# Designing a minibinder for an XdhC family protein from Nannocystis

Target sequence: MSRRLSLSTANLAIFTAVTAVLDGVDRRSAALATVIARTGSAPQVIGARLLLHDDGQLRGTVGGGAIEAQVLAACRAVLDDRLPRRIAAHLVRDLGMCCGGSMEVFIEHLEPPRAEAHA

Starting binder: NGFLFFLLLLGKKKEKKKAGEKILKKLKKASSKEASKMLKAFKKELKKLAGSAKETKKMRIMRRELEFDVDDDEEEVDDETKKLGIAMIEALK

Predicted starting complex, target first:
């Protein structure tokens, strides 16, 4: 059974925040993490997103626990150097979780346009 | 329909705004089946621009989002997915 209803609600809020940054309405930068692949019994669905603003405000989730901690560390690195990241995590072997599975997360930097570069 | 999305993405600011408002009006009134067809068409048009110089970061994020939220095998979309599509078109116009 798909979880598209729950995913779509969360993703609308994140998309709204993303466009606010890209349009310059929100002057903070952010890192956007997206689950782009999974195998096995990974807890989150493909398309799950997390947005970390440069002031620490967090929106969304990619599954919680050790996986999310790894994703958040990568988000902070992206905020620092503005370079995209692709990470892979294994639920049992890499992070000490009891259930099998893995997921791949793509993380990209978002920044507002320069203050003089509107309309 | 794909022609209108093409004009929205490539036209001048005034024409893009007018085309976007027309699409928004239609999408807001659309049934779940009609909205599904519209969002699949939007997804298809965004895929045509993938990797090209015309693809903006906003468009790439939308393309990736629609890949996950709009199932090509489903004939309908729920209200939340329809709202997401509306928000995407608002962001482009």
């Amino acid at each position: 059974m798909s979880r598209r209803l729950s995913l779509s609600t969360a993703n609308l809020a994140i998309f709204t925040a993303v466009t606010a940054v890209l349009d310059g309405v929100d002057r903070r930068s952010a890192a956007l993490a997206t689950v782009i692949a999974r195998t096995g019994s990974a807890p989150q669905v493909i398309g799950a997103r997390l947005l970390l603003h440069d002031d620490g405000q967090l929106r969304g989730t990619v599954g919680g626990g050790a996986i999310e901690a790894q994703v958040l560390a990568a988000c902070r690195a992206v905020l620092d150097d503005r370079l995209p990241r692709r990470i892979a995590a294994h639920l049992v072997r890499d992070l000490g979780m009891c259930c099998g599975g893995s997921m791949e997360v793509f993380i990209e930097h978002l920044e507002p346009p320069r203050a003089e570069a509107h309309a | 329909n794909g022609f209108l999305f093409f004009l929205l993405l490539l036209g001048k600011k005034k024409e893009k705004k007018k085309a976007g408002e027309k699409i928004l009006k239609k999408l807001k009134k659309a049934s779940s089946k009609e909205a599904s067809k519209m969002l699949k068409a939007f997804k298809k048009e965004l895929k045509k621009l993938a990797g090209s110089a015309k693809e903006t970061k906003k468009m790439r994020i939308m393309r990736r989002e629609l890949e996950f939220d709009v199932d090509d095998d489903e004939e309908e979309v729920d209200d939340e997915t329809k709202k997401l599509g509306i928000a995407m078109i608002e962001a482009l116009k």

All structures and changes in binding described here come from prediction, not measurement.

## Arg60 to Tyr, Met62 to Phe, Thr81 to Ile

The binder's Arg60 forms a salt bridge with target Glu108, while Met62 rests on target Phe15 and Thr81 grazes target Ser8. The binder bearing these mutations is predicted to stick far less well than the starting design. No reliable bound structure emerges. Losing the salt bridge or crowding Phe15 could each be responsible.

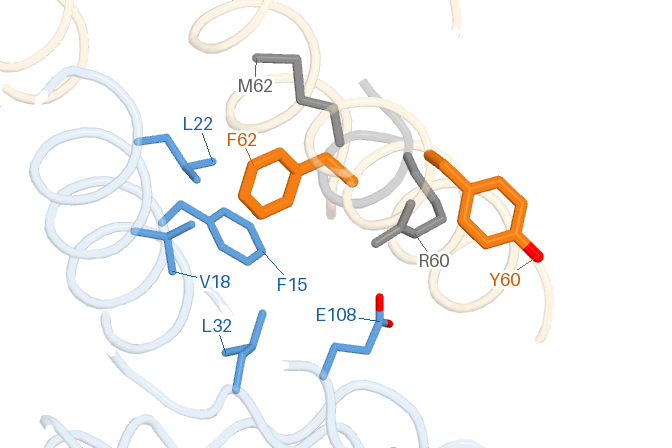
Met62 to Phe and Arg60 to Tyr near target Phe15 and Glu108, with old side chains gray, new ones orange and target residues blue. Each close-up shows one of several predicted models, with close polar atoms joined by dashes; the text follows the consensus of the predictions, so the two can differ.

## Arg64 to Trp, Phe68 to Tyr, Met88 to Arg

Binder Arg64 lies against target Phe106, Phe68 against target Ile36, Ile46 and Gly47, and Met88 against target Phe15. The model indicates severely impaired binding and cannot place the binder with confidence. One plausible cost is the charge that Arg88 brings to a hydrophobic contact.

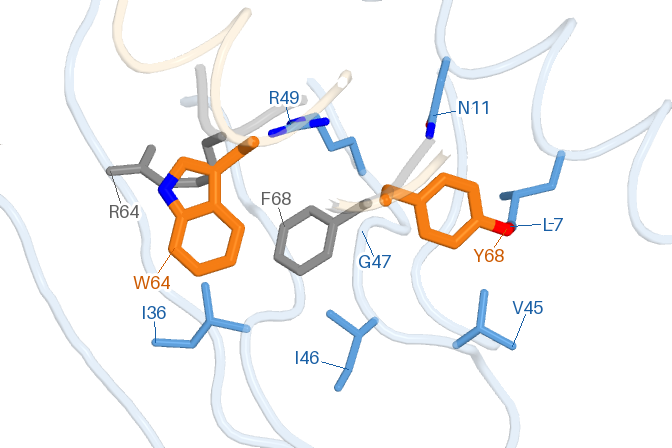
Phe68 to Tyr and Arg64 to Trp, with target Ile36, Ile46, Gly47 and Arg49.

## Glu65 to Arg, Phe68 to Tyr, Ala91 to Met

Binder Glu65 hydrogen-bonds to target Asn11 and pairs with target Arg49. Phe68 covers the target's Ile46 patch, and Ala91 touches target Phe15 and Thr19. These mutations greatly weaken predicted affinity, leaving no dependable pose. Arg65 would face the like-charged Arg49, although the larger side chains at 68 and 91 may also interfere.

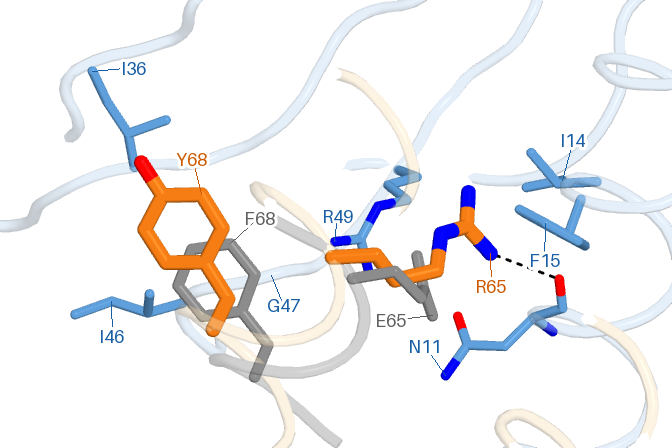
Phe68 to Tyr and Glu65 to Arg, with target Asn11, Ile46 and Arg49.

## Lys58 to Trp, Glu74 to Lys

Binder Lys58 touches target Leu22 and forms a salt bridge with target Asp23, whereas Glu74, in a loop, has no lasting contact. In the model, this form performs far worse than the starting design. Its placement is uncertain, perhaps because tryptophan is too bulky for the site.

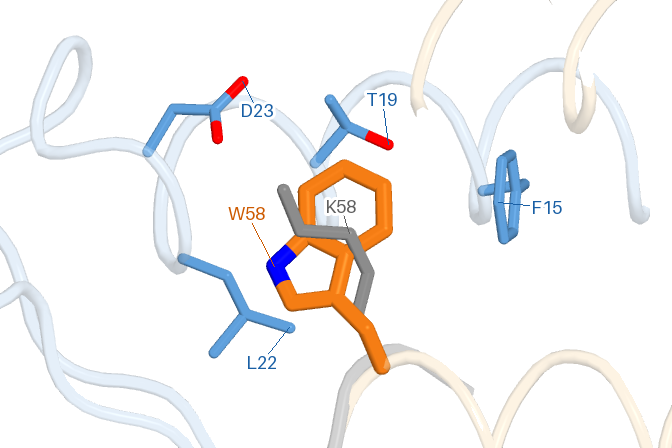
Lys58 to Trp beside target Thr19, Leu22 and Asp23.

## Arg64 to Asp, Glu74 to Met

Binder Arg64 leans on target Phe106, and Glu74 makes no stable contact. This variant behaves as an improved binder in the prediction, and both mutations are carried forward. Asp64 only brushes target Arg49, and Met74 finds no steady partner. Replacing a positive charge near Arg49 with a negative one may help, but neither mutation is tested alone.

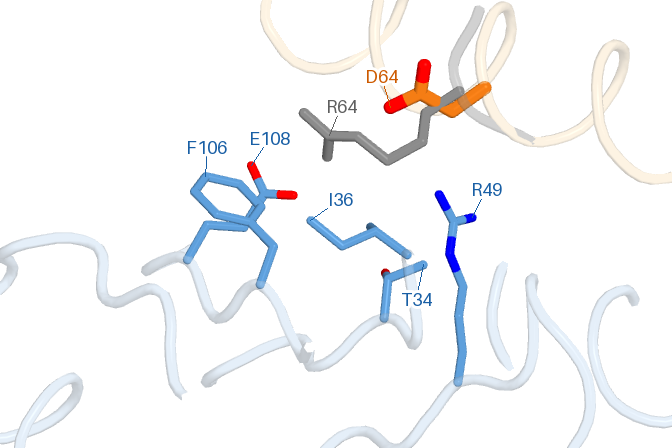
Arg64 to Asp among target Arg49, Phe106 and Glu108.

## Asp64 to Glu, Glu65 to Thr, Asp78 to Pro

Binder Asp64 grazes target Arg49, Glu65 engages target Asn11 and Arg49, and Asp78 now has no regular partner. The mutated binder is expected to stick about as well as the best design so far, which is retained.

Glu64 takes over the salt bridge to Arg49, while Thr65 touches Asn11 and hydrogen-bonds to Arg49. Pro78 meets target Leu5, and further contacts form with target Arg4 and Asn11. Position 65 apparently need not be acidic, at least when its neighbor supplies the charge.

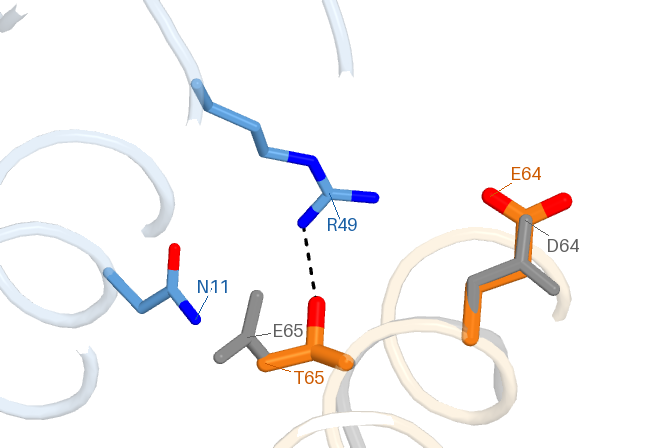
Glu65 to Thr and Asp64 to Glu, with target Asn11 and Arg49.

## Lys57 to Arg, Lys58 to Leu, Asp69 to Glu

Binder Lys57 hydrogen-bonds to the backbone of target His109, Lys58 contacts target Thr19 and Asp23, and Asp69 skims target Leu7 and Ser8. The model reports essentially unaltered binding, so the mutations are not kept.

Arg57 preserves the backbone bond and adds a salt bridge to target Glu108, while Glu69 hydrogen-bonds to Ser8. Leu58 exchanges the Asp23 salt bridge for contact with target Phe15 and Leu22. Gains and losses may cancel.

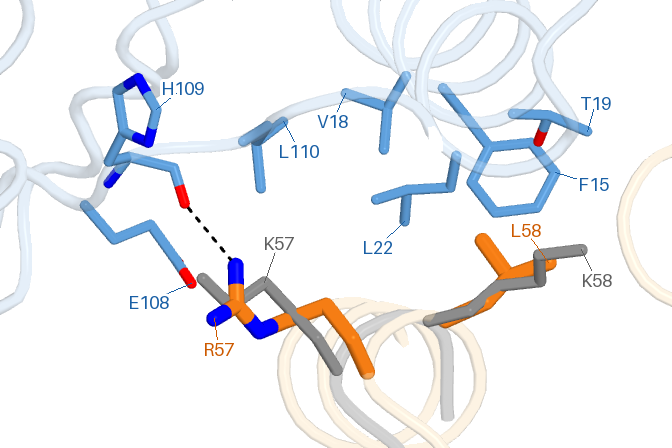
Lys57 to Arg and Lys58 to Leu, with target Phe15, Leu22, Glu108 and His109.

## Glu80 to Arg, Ala87 to Pro, Met88 to Ala

Binder Glu80 lightly touches target Ser8 and Thr9, while Ala87 and Met88 sit against target Phe15. Predicted affinity falls sharply, and no convincing complex forms. Proline probably disrupts the binder's helix, and alanine at 88 would cover less of Phe15.

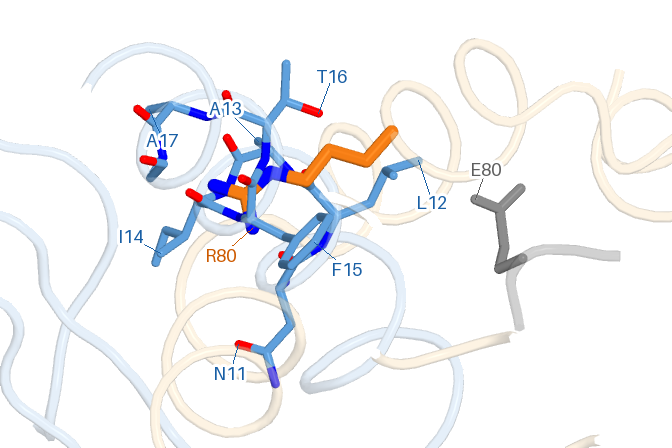
Glu80 to Arg, overlaid on the earlier pose, with target residues Asn11 to Val18.

## Asp69 to Asn, Leu84 to Ile

Binder Asp69 grazes target Leu7 and Ser8, and Leu84 nestles against target Leu12 and Phe15. This form is computed to perform far worse than the best design so far, with no trustworthy pose. Both mutations look conservative, but isoleucine branches nearer the backbone and may fit poorly, while asparagine removes a charge.

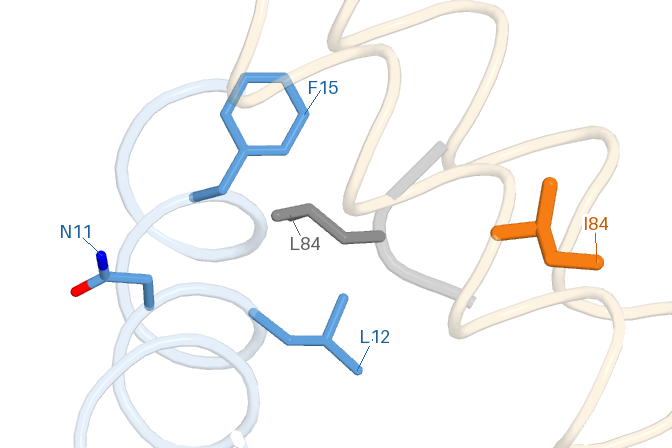
Leu84 to Ile, overlaid on the earlier pose, with target Asn11, Leu12 and Phe15.

## Lys57 to Ser, Glu65 to Pro, Glu80 to Asn

Binder Lys57 bonds to the target's His109 backbone, Glu65 engages target Asn11 and Arg49, and Glu80 brushes target Ser8 and Thr9. The variant is modelled as a badly compromised binder without a well-defined position. Proline likely distorts an interface helix, and serine may be too short to reach His109.

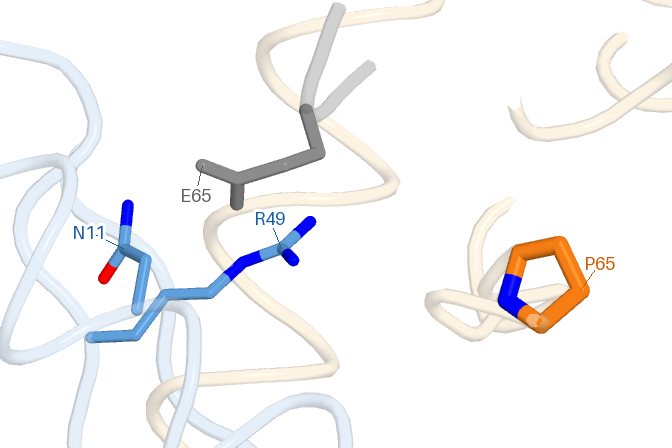
Glu65 to Pro, overlaid on the earlier pose, with target Asn11 and Arg49.

## Asp78 to Glu, Thr81 to Tyr

Binder Asp78 has no lasting contact, while Thr81 now hydrogen-bonds to target Ser8. With these mutations the binder is predicted to stick far less well than the best design so far, and its pose is unresolved. Tyrosine keeps a hydroxyl but probably holds it too far out to replace threonine's.

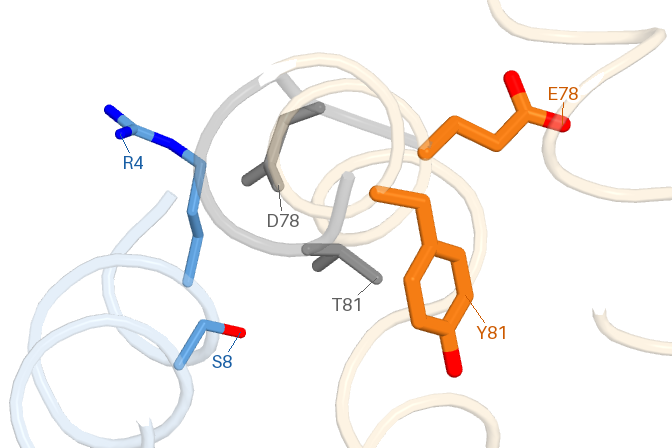
Thr81 to Tyr and Asp78 to Glu, overlaid on the earlier pose, with target Arg4 and Ser8.

## Asp71 to Ser, Lys83 to Arg, Ala87 to Gly

Binder Asp71 and Lys83 make glancing contact with target Arg3 and Leu12, respectively, and Ala87 rests on target Phe15. The model indicates impaired binding. Ser71 loses its contact, Arg83 still grazes Leu12, and Gly87 scarcely reaches Phe15. Alanine's methyl group may matter both for covering the ring and for stabilizing the helix.

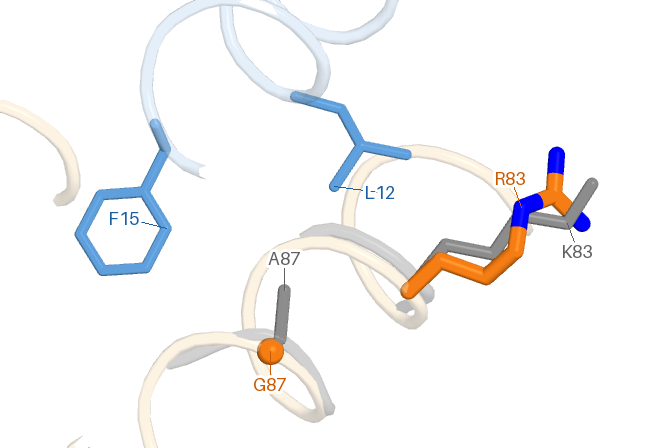
Ala87 to Gly and Lys83 to Arg, with target Leu12 and Phe15.

## Phe68 to Leu, Val70 to Gln

Binder Phe68 lies over target Thr34, Ile46 and Gly47, while Val70 has no steady partner. The pair greatly weakens predicted affinity and yields no credible pose. Leucine may lack the broad, flat face that suits this patch, though Gln70 could also alter the binder's loop.

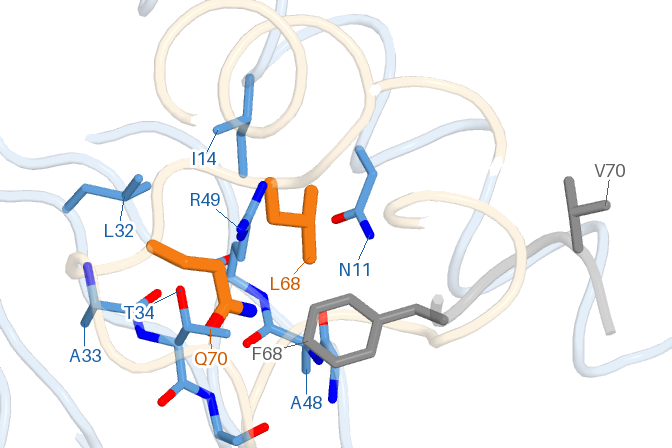
Phe68 to Leu and Val70 to Gln, overlaid on the earlier pose, with target Thr34, Gly47 and Arg49.

## Lys58 to Leu, Phe68 to Tyr, Glu80 to Lys

Binder Lys58 contacts target Thr19 and Asp23, Phe68 covers target Thr34, Ile46 and Gly47, and Glu80 skims target Ser8 and Thr9. This form is predicted to perform worse than the best design so far.

Leu58 meets target Phe15, Thr19 and Leu22, Tyr68 loses Thr34, Lys80 touches Thr9, and binder Met74 reaches target Arg4. Because Leu58 appeared earlier in a neutral variant, the added hydroxyl at 68 and the charge reversal at 80 are the likelier causes.

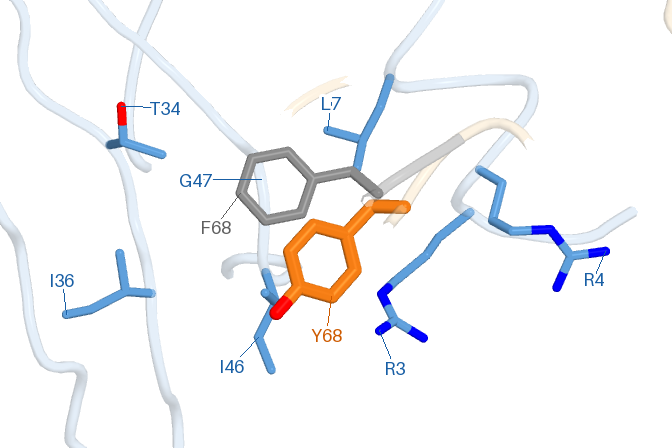
Phe68 to Tyr, with target Thr34, Ile46 and Gly47.

## Glu80 to Leu, Leu84 to Met

Binder Glu80 sits lightly against target Ser8 and Thr9, and Leu84 contacts target Leu12 and Phe15. The prediction is a severely compromised binder that cannot be reliably placed. Position 84 may need leucine's particular shape, although every variant altering Glu80 has also fared poorly.

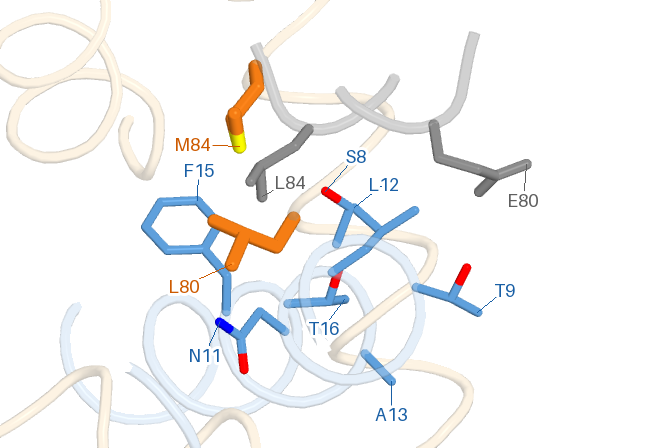
Leu84 to Met and Glu80 to Leu, overlaid on the earlier pose, with target Ser8, Leu12 and Phe15.

## Glu65 to Phe, Asp69 to Glu, Val77 to Ile

Binder Glu65 bonds with target Asn11 and Arg49, Asp69 grazes target Leu7 and Ser8, and Val77 makes no stable contact. The mutated binder is expected to stick better than the best design so far, and all three mutations are carried forward.

Phe65 lies against Asn11, Arg49 and target Phe15. Glu69 touches Leu7 and hydrogen-bonds to Ser8 and Asn11, Ile77 has no steady partner, and binder Asp64 gains a backbone-mediated hydrogen bond with Arg49. The ring plausibly extends the hydrophobic contact while the longer acid takes over bonding to Asn11. Glu69 also appeared in a neutral variant, so the benefit may depend on the combination.

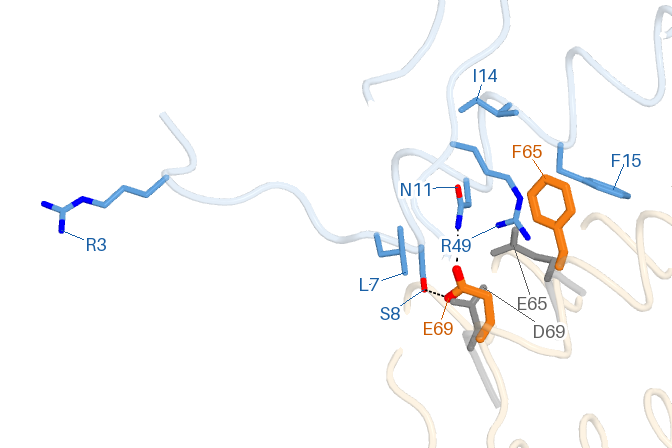
Glu65 to Phe and Asp69 to Glu, with target Ser8, Asn11, Phe15 and Arg49.

## Met62 to Ile, Lys83 to Glu, Met88 to Glu

Binder Met62 and Met88 both touch target Phe15, and Lys83 now lies against target Leu12. The model indicates strongly impaired binding. Ile62 and Glu88 still contact Phe15, and binder Lys58 gains target Leu22, but Glu83 leaves Leu12 and binder Glu69 loses its bond to target Ser8. Holding a carboxylate against a nonpolar ring is probably costly.

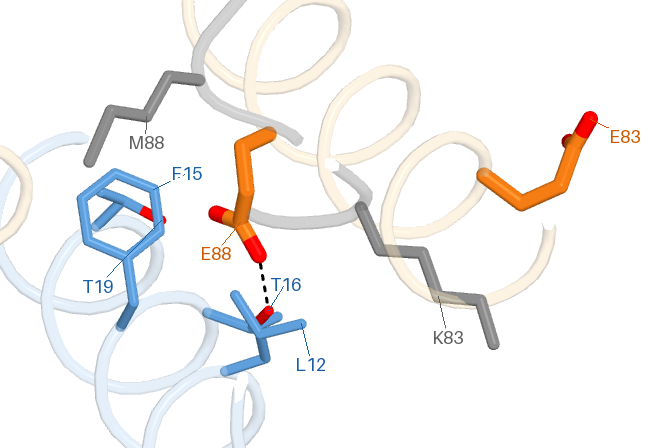
Met88 to Glu and Lys83 to Glu, with target Leu12 and Phe15.

## Lys29 to Asn, Met88 to Glu

Binder Lys29 has no lasting target contact, while Met88 rests on target Phe15. These mutations greatly weaken predicted affinity.

The binder shifts, and Glu88 hydrogen-bonds to target Thr16. New contacts form with target Arg3, Leu5 and Leu22, but binder Leu84 leaves Phe15, and Glu69 and Glu80 lose their interactions with target Ser8. Since Asn29 makes no steady contact either, Glu88 is the likelier cause, consistent with the poor showing of every variant that replaces Met88.

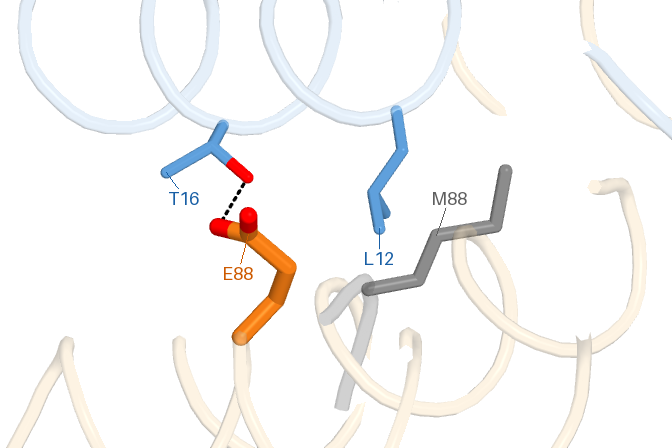
Met88 to Glu, with the old binder overlaid on the new pose, beside target Leu12 and Thr16.

## The resulting design

The best design overall carries Arg64 to Asp, Glu65 to Phe, Asp69 to Glu, Glu74 to Met and Val77 to Ile. It is predicted to bind far better than the starting design, with a confidently modelled interface.

Final binder: NGFLFFLLLLGKKKEKKKAGEKILKKLKKASSKEASKMLKAFKKELKKLAGSAKETKKMRIMRDFLEFEVDDDMEEIDDETKKLGIAMIEALK

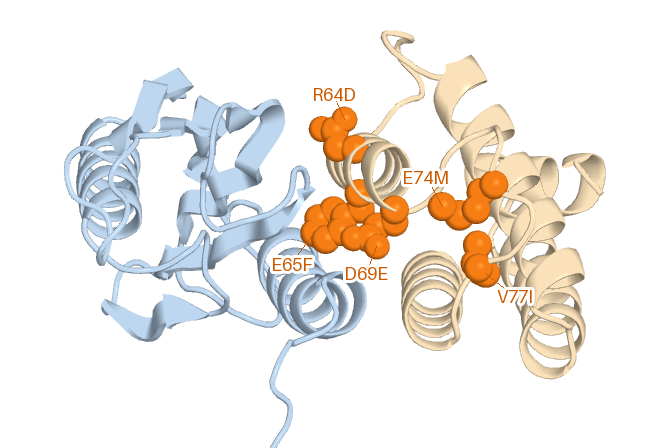
The final complex, with the target pale blue, the binder pale orange and the mutated side chains as orange spheres.

## What this target wants from a binder

The predictions favor a hydrophobic surround for target Phe15, supplied by binder Met62, Phe65, Leu84, Ala87, Met88 and Ala91. Binder Ile61 extends this surface to target Val18, Lys83 and Leu84 cover target Leu12, and an unsubstituted phenyl ring at 68 suits target Ile46 and Gly47.

Around these contacts, the models favor matched polar groups. Binder Lys57 reaches the target's His109 backbone, while Lys58 and Arg60 pair with target Asp23 and Glu108. An acid at 64 suits the vicinity of target Arg49, despite lying near Glu108. Binder Glu69 bonds to target Ser8 and Asn11, and Thr81 and Glu80 also engage Ser8.

The predictions argue against charge at 88, arginine at 65, proline or glycine in the interface helices, large aromatics at 58 or 81, and replacing Phe68, Glu80 or Leu84. Because the mutations always come in groups, each of these preferences remains an inference.